The starting design is a 92-residue minibinder whose three helices sit against a mostly helical stretch of the chromosome partition protein Smc from Planctomycetota. Helix 2 supplies most of the interface, helix 1 lies along the target's C-terminal region, and helix 3 adds a little contact. All structures and binding effects here are computed, and nothing has been measured.

Target sequence: MRTQLEETLHHLHQQLSEIDTLQPDEKARLQAAVHEIQESLDREEVSSHSLAERLSEATSQFSEAHPSLANSVGRVADMLAQMGI

Starting binder: SNVDKEAEELVDRIEKAANLATSKEHRKLILLNKEQWAIQLIINMSQMTKAAKEGDKKEIAKIEKKIAESIEETTEIMEEAIAESEAAIAAQ

Each mutant is built on the best design so far, called the reference, and compared with it. Substitutions are always in the binder.

What does p.Met45Phe/p.Thr49Leu do in helix 2? Met45 rests against the target's Ala58 and Phe62, while Thr49 grazes Gln61 and Phe62. The mutant ranks far worse. No reliable binding pose emerges; the larger side chains may crowd this patch, but neither can be blamed alone.

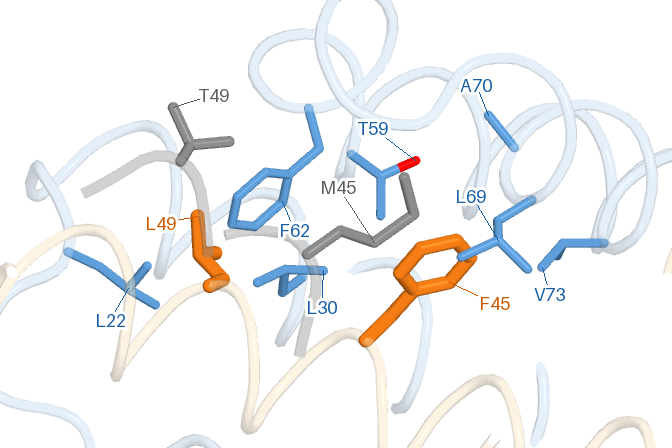
The p.Met45Phe/p.Thr49Leu sites near target Phe62 and Leu69, with old side chains gray, new ones orange and target residues blue. Each close-up shows one of several predicted models, with close polar atoms joined by dashes; the text goes by what most predictions agree on, which may be fewer bonds.

How does p.Asp4Leu fare in helix 1, where the aspartate lies against target Ser68 and Leu69? Predicted affinity decreases sharply. The binder cannot be placed with confidence, so contacts offer no explanation, although aspartate often stabilizes the first turn of a helix.

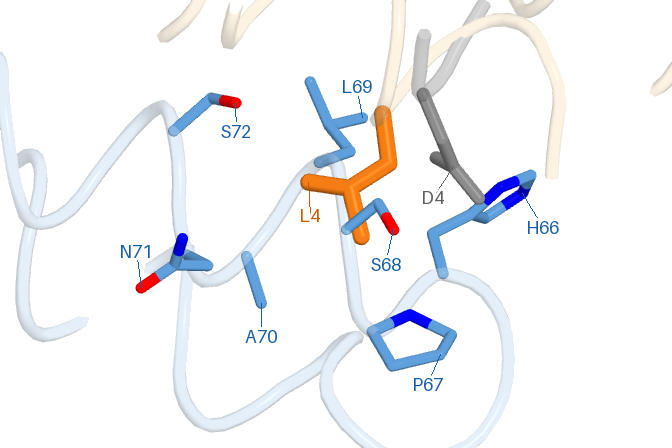
The p.Asp4Leu mutant laid onto the earlier pose, near target Ser68 and Leu69.

What about p.Ser46Glu? This helix 2 serine hydrogen-bonds to target Thr21 and nestles against Leu22. The mutant ranks far worse, and its pose is uncertain. Glutamate is probably too long to reproduce the serine's close polar contact.

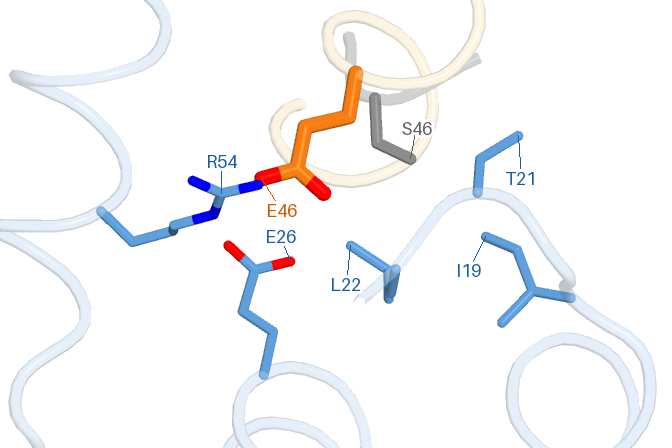
The p.Ser46Glu mutant laid onto the earlier pose, beside target Thr21 and Leu22.

What follows from p.Leu41Lys, at a helix 2 leucine that meets target Leu55 and Val73? There is a large decrease in predicted affinity, with no dependable pose. Burying a charge among these hydrophobic side chains is the likely cost.

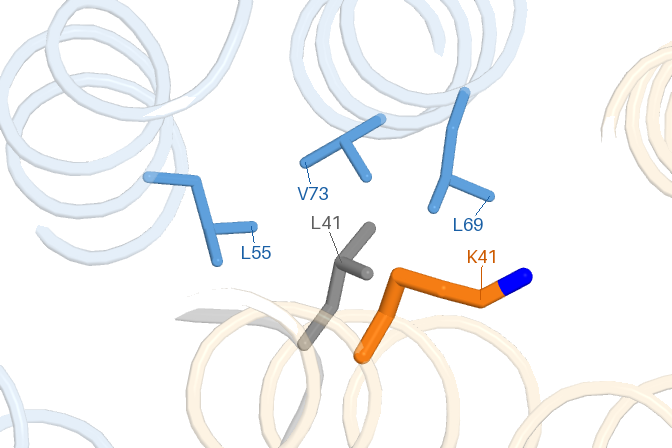
The p.Leu41Lys site with target Leu55, Leu69 and Val73.

How does helix 2 respond to p.Leu32Tyr? Leu32 sits among the target's Leu5, Ile37, Ser40, Leu41 and Val46. This mutant ranks far worse, leaving the starting design as the reference. No convincing complex is predicted, perhaps because the pocket cannot hold a rigid ring with a polar tip.

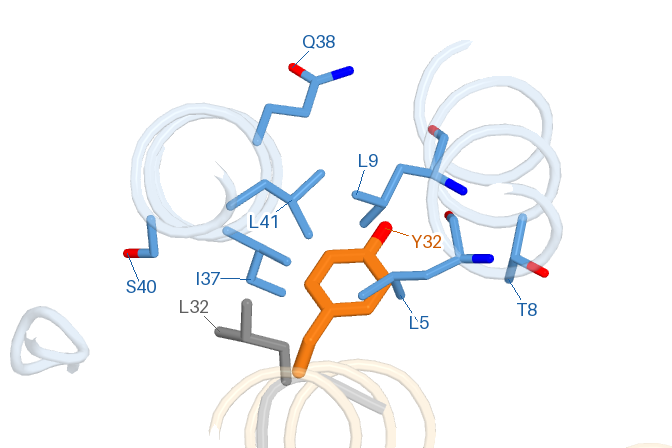
The p.Leu32Tyr mutant laid onto the earlier pose, among target Leu5, Ile37 and Leu41.

What happens with p.Ala7Tyr/p.Gln36Ala? Ala7 in helix 1 only brushes target Leu69 and Ser72, while Gln36 in helix 2 presses on Leu5 and Thr8. The pair ranks better and becomes the reference. Tyr7 reaches target Ser72 and Val76, Ala36 lightly touches a largely hydrophobic patch, and binder Ile77 loses target Met1. Either substitution could account for the gain.

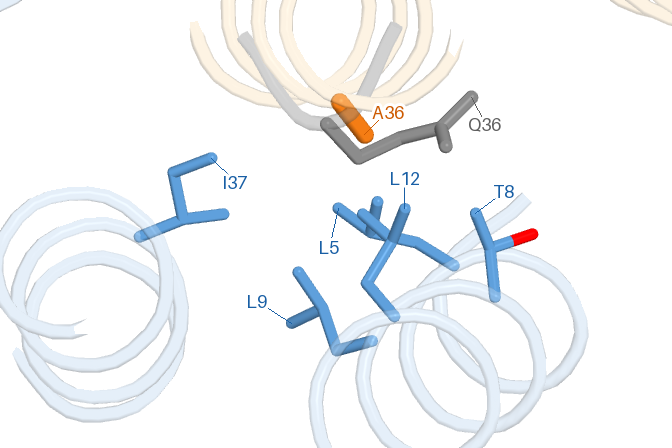
The p.Gln36Ala site with target Leu5, Thr8, Leu9, Leu12 and Ile37.

Does p.Ala52Glu matter, at a helix 2 position with no lasting target contact? Predicted affinity is essentially unchanged, and the reference stands. The glutamate finds no steady partner either, which probably explains the tie.

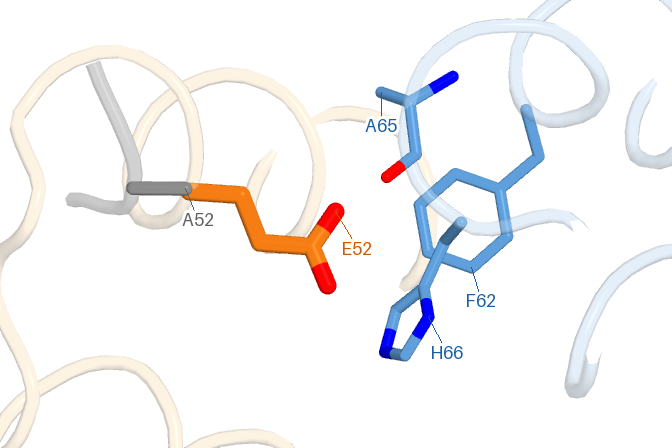
The p.Ala52Glu site with target Phe62, Ala65 and His66.

What does the reversion p.Tyr7Ala do, removing the ring that lies on target Ser72 and Val76? Predicted affinity increases, making this the reference. Ala7 again makes only glancing contact, but binder Glu8 gains hydrogen bonds to target Asn71 and Ser72, and binder Val11 settles against Ser72. The ring may have obstructed this fit. Only p.Gln36Ala now separates the reference from the start, so it earns credit for the earlier gain.

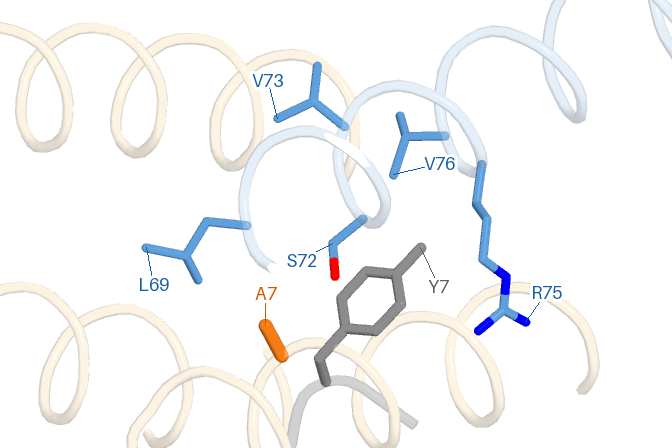
The p.Tyr7Ala site with target Leu69, Ser72 and Val76.

How does p.Val11Gln/p.Ala38Leu/p.Leu41Tyr compare? Val11 in helix 1 contacts target Ser72 and Arg75; in helix 2, Ala38 meets Leu55, and Leu41 meets Leu69 and Val73. The mutant ranks far worse. Its pose shifts, putting Gln11 on target Leu80 and Met83, Leu38 on Leu80, and Tyr41 on Val73 and Val76. Added bulk may push the helices out of register, though the individual effects cannot be separated.

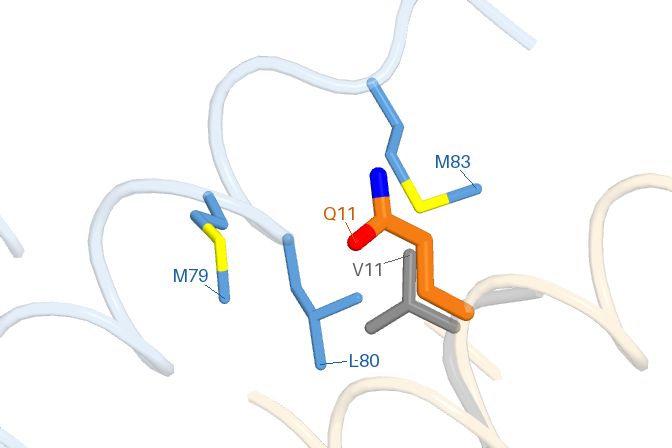
The p.Val11Gln site near target Met79, Leu80 and Met83, with the old binder laid onto the new pose.

What is the effect of p.Glu35Ala, where the helix 2 glutamate lies along target Ile37, Leu51 and Leu55? Predicted affinity decreases. Ala35 keeps only Ile37, and binder Glu8 loses its polar links to target Asn71, Ser72 and Arg75. Alanine probably fills too little of this hydrophobic space.

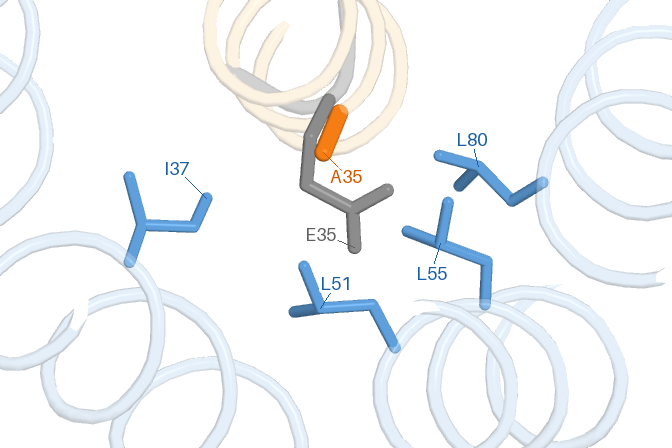
The p.Glu35Ala site with target Ile37, Leu51 and Leu55.

Where does p.Met45Ala/p.Met48Leu land? In the reference, Met45 touches target Phe62, His66, Leu69 and Ala70, with a backbone hydrogen bond to His66, which Met48 also touches. The pair ranks worse. Ala45 contacts just Phe62 and Val73, Leu48 has no steady partner, and binder Glu8 loses its polar links. Lost methionine packing is a plausible cause.

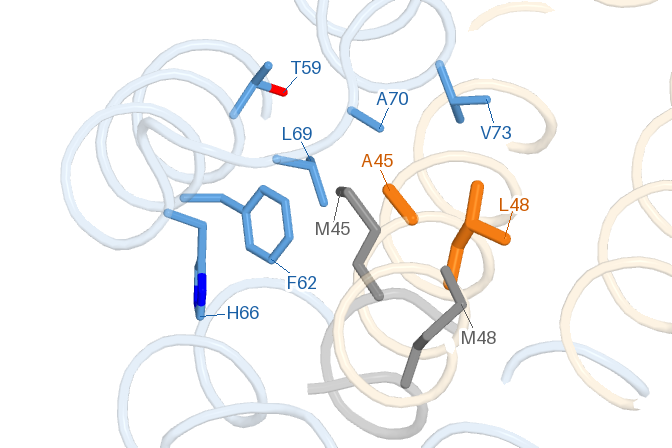
The p.Met45Ala/p.Met48Leu sites with target Phe62, His66 and Val73.

What comes of p.Ala36Leu, where alanine skims target Leu5, Thr8, Leu9, Leu12 and Ile37? Predicted affinity decreases steeply. Leucine presses against that whole patch, while binder Ile77 loses target Met1. Since alanine also outranks glutamine here, the likely explanation is that the helices need a small residue to approach closely, and the extra contact reflects crowding.

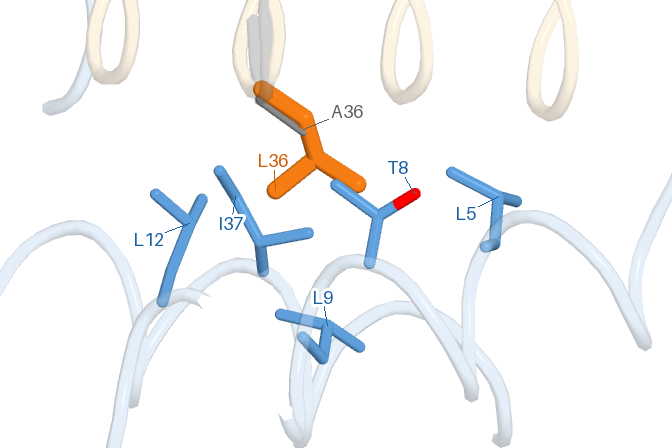
The p.Ala36Leu site among target Leu5, Leu9, Leu12 and Ile37.

How does helix 1 take p.Asp12Pro, which replaces a salt-bridge partner of target Arg75? The mutant ranks worse. Pro12 scarcely reaches target Met79, and binder Val11 moves from Ser72 and Arg75 to Met79. Both the missing charge pair and proline's tendency to distort helices could contribute.

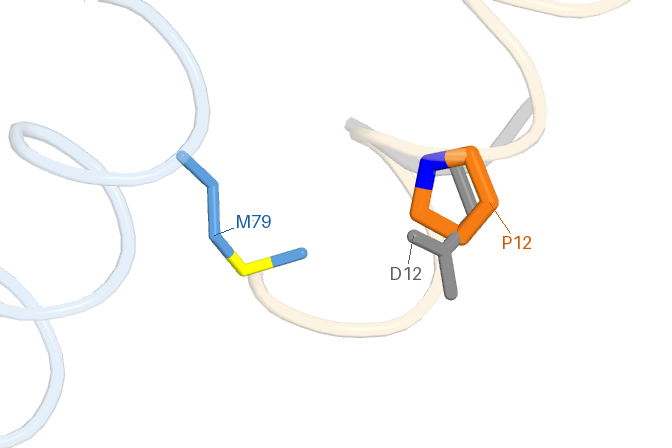
The p.Asp12Pro site near target Met79, with the old binder laid onto the new pose.

And p.Met45Ile/p.Gln47Lys? Met45 occupies the patch around target Phe62 and His66, while Gln47 grazes Thr21. This pair ranks far worse. Ile45 meets Ala58, Phe62 and Val73 but gives up His66, Leu69 and Ala70, and Lys47 only brushes Gln15 and Thr21. Branched isoleucine may be a poor stand-in for flexible methionine, though the lysine could share the blame.

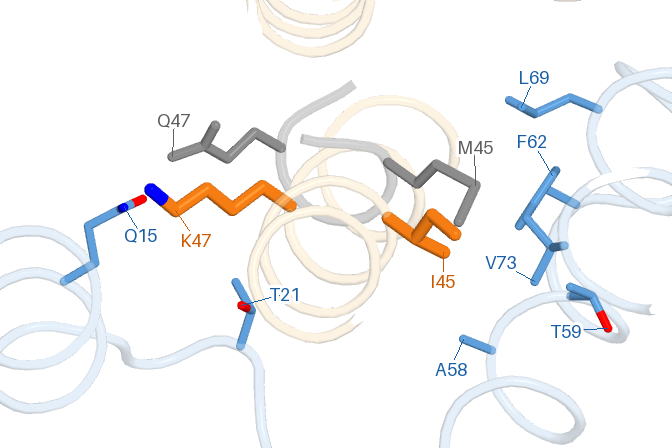
The p.Met45Ile/p.Gln47Lys sites with target Gln15, Thr21, Ala58 and Phe62.

What does p.Asn19Leu do, at a helix 1 residue in faint contact with target Met83? It ranks about the same and is not kept. Leucine makes no persistent contact, suggesting that this position lies outside the useful interface.

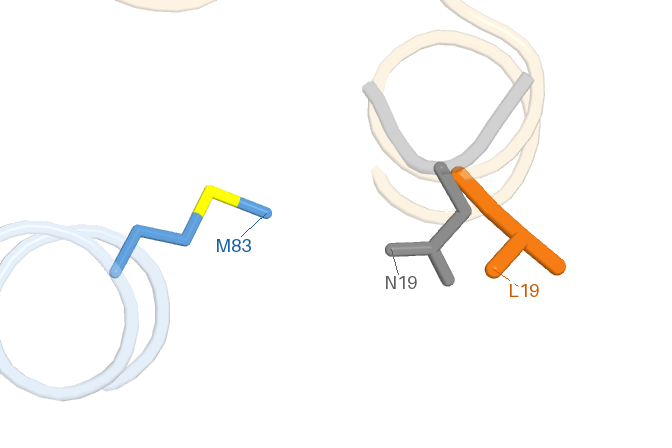
The p.Asn19Leu site with target Met83.

How does p.Lys34Ala/p.Met48Leu/p.Ala52Glu turn out in helix 2? Lys34 hydrogen-bonds to the backbone of target Val76 and lies against Val76, Met79 and Leu80; Met48 touches His66, and Ala52 has no steady partner. Predicted affinity increases, and all three substitutions enter the reference. Ala34 grazes Val76, Leu48 rests on His66, and Glu52 just reaches that histidine. Binder Lys28 and Leu31 gain target Met83 and Met79 respectively, while binder Glu8 switches its hydrogen bonding to Ser68. Removing a charge from a hydrophobic surface may help, but p.Lys34Ala is not tested alone.

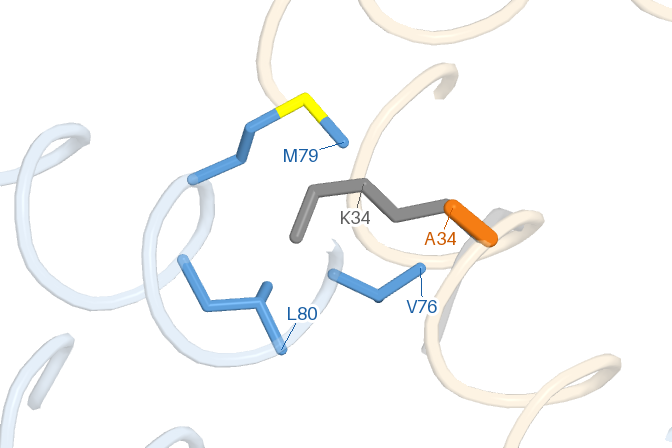
The p.Lys34Ala site with target Val76, Met79 and Leu80.

What about p.Asp12Glu/p.Leu29Arg/p.Ala36Leu? Asp12 pairs with target Arg75, Leu29 in helix 2 covers Met1 and Arg2, and Ala36 skims the patch around Leu5. The mutant ranks far worse. Glu12 loses the salt bridge, Arg29 keeps only Met1, and Leu36 presses into its patch as binder Leu32 loses target Leu5 and Ser40. Crowding at position 36 may be enough to explain this, given leucine's earlier result there.

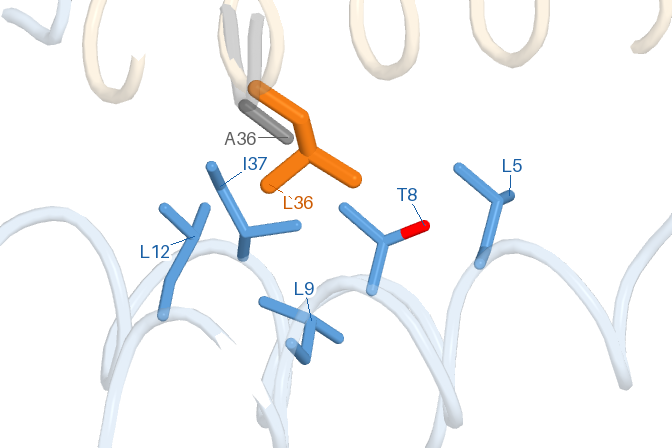
The p.Ala36Leu site in the triple mutant, with target Leu5, Thr8 and Leu12.

What happens with p.Glu35Pro, when the glutamate now touches target Ile37, Leu51, Leu55 and Leu80? Predicted affinity holds roughly level, and the reference stays. Proline retains Ile37 and Leu80, with contacts gained and lost elsewhere. The charge appears dispensable, and the ring may supply packing that alanine lacked in an earlier reference. The contacts do not explain why the helix tolerates proline.

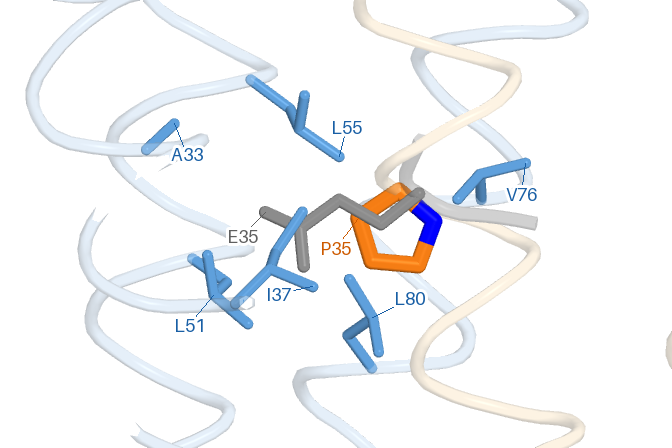
The p.Glu35Pro site with target Ile37, Leu51, Leu55 and Leu80.

Does p.Val11Leu make a difference, where valine rests on target Ser72 and Arg75? The ranking is about the same, so valine stays. Leucine keeps both partners, although binder Glu8 loses its hydrogen bond to target Ser68. The site seems to have room for either aliphatic side chain.

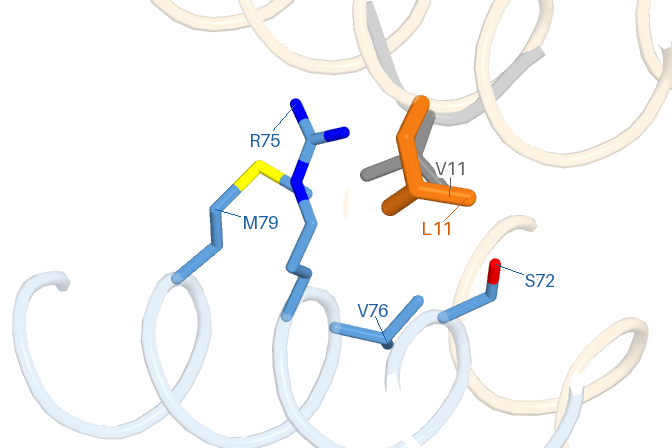
The p.Val11Leu site with target Ser72 and Arg75.

The best design overall is p.Lys34Ala/p.Gln36Ala/p.Met48Leu/p.Ala52Glu. It ranks far better than the start, and its interface is predicted with confidence.

Final binder: SNVDKEAEELVDRIEKAANLATSKEHRKLILLNAEAWAIQLIINMSQLTKAEKEGDKKEIAKIEKKIAESIEETTEIMEEAIAESEAAIAAQ

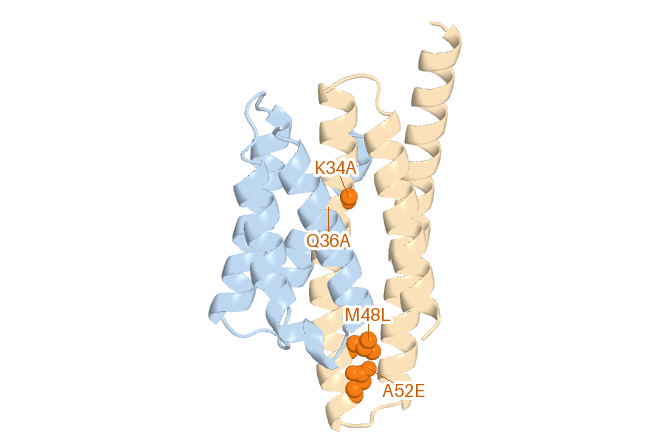
The final complex, with the target pale blue, the binder pale orange and side chains that differ from the start shown as orange spheres.

For this target, the predictions favor a closely fitted hydrophobic helix 2. Binder Leu32, Ile39 and Ile43 engage the target's N-terminal half, Leu41 meets target Leu69 and Val73, and Ile42 and Met45 surround target Phe62. Methionine looks preferable at 45, though it is only ever replaced alongside other substitutions. Small residues matter too: alanine at 36 has the clearest support, serine at 46 suits target Thr21, and alanine at 34 is favored as part of a combination. Position 35 seems to need more packing surface than alanine offers, with or without a charge.

On helix 1, the predictions favor keeping Asp4, an aliphatic residue at 11, and Asp12 paired with target Arg75. Peripheral positions 19 and 52 tolerate the single substitutions tried. They disfavor proline at 12, lysine at 41, and extra bulk at 32, 36 or 46, even where a larger side chain touches more of the target.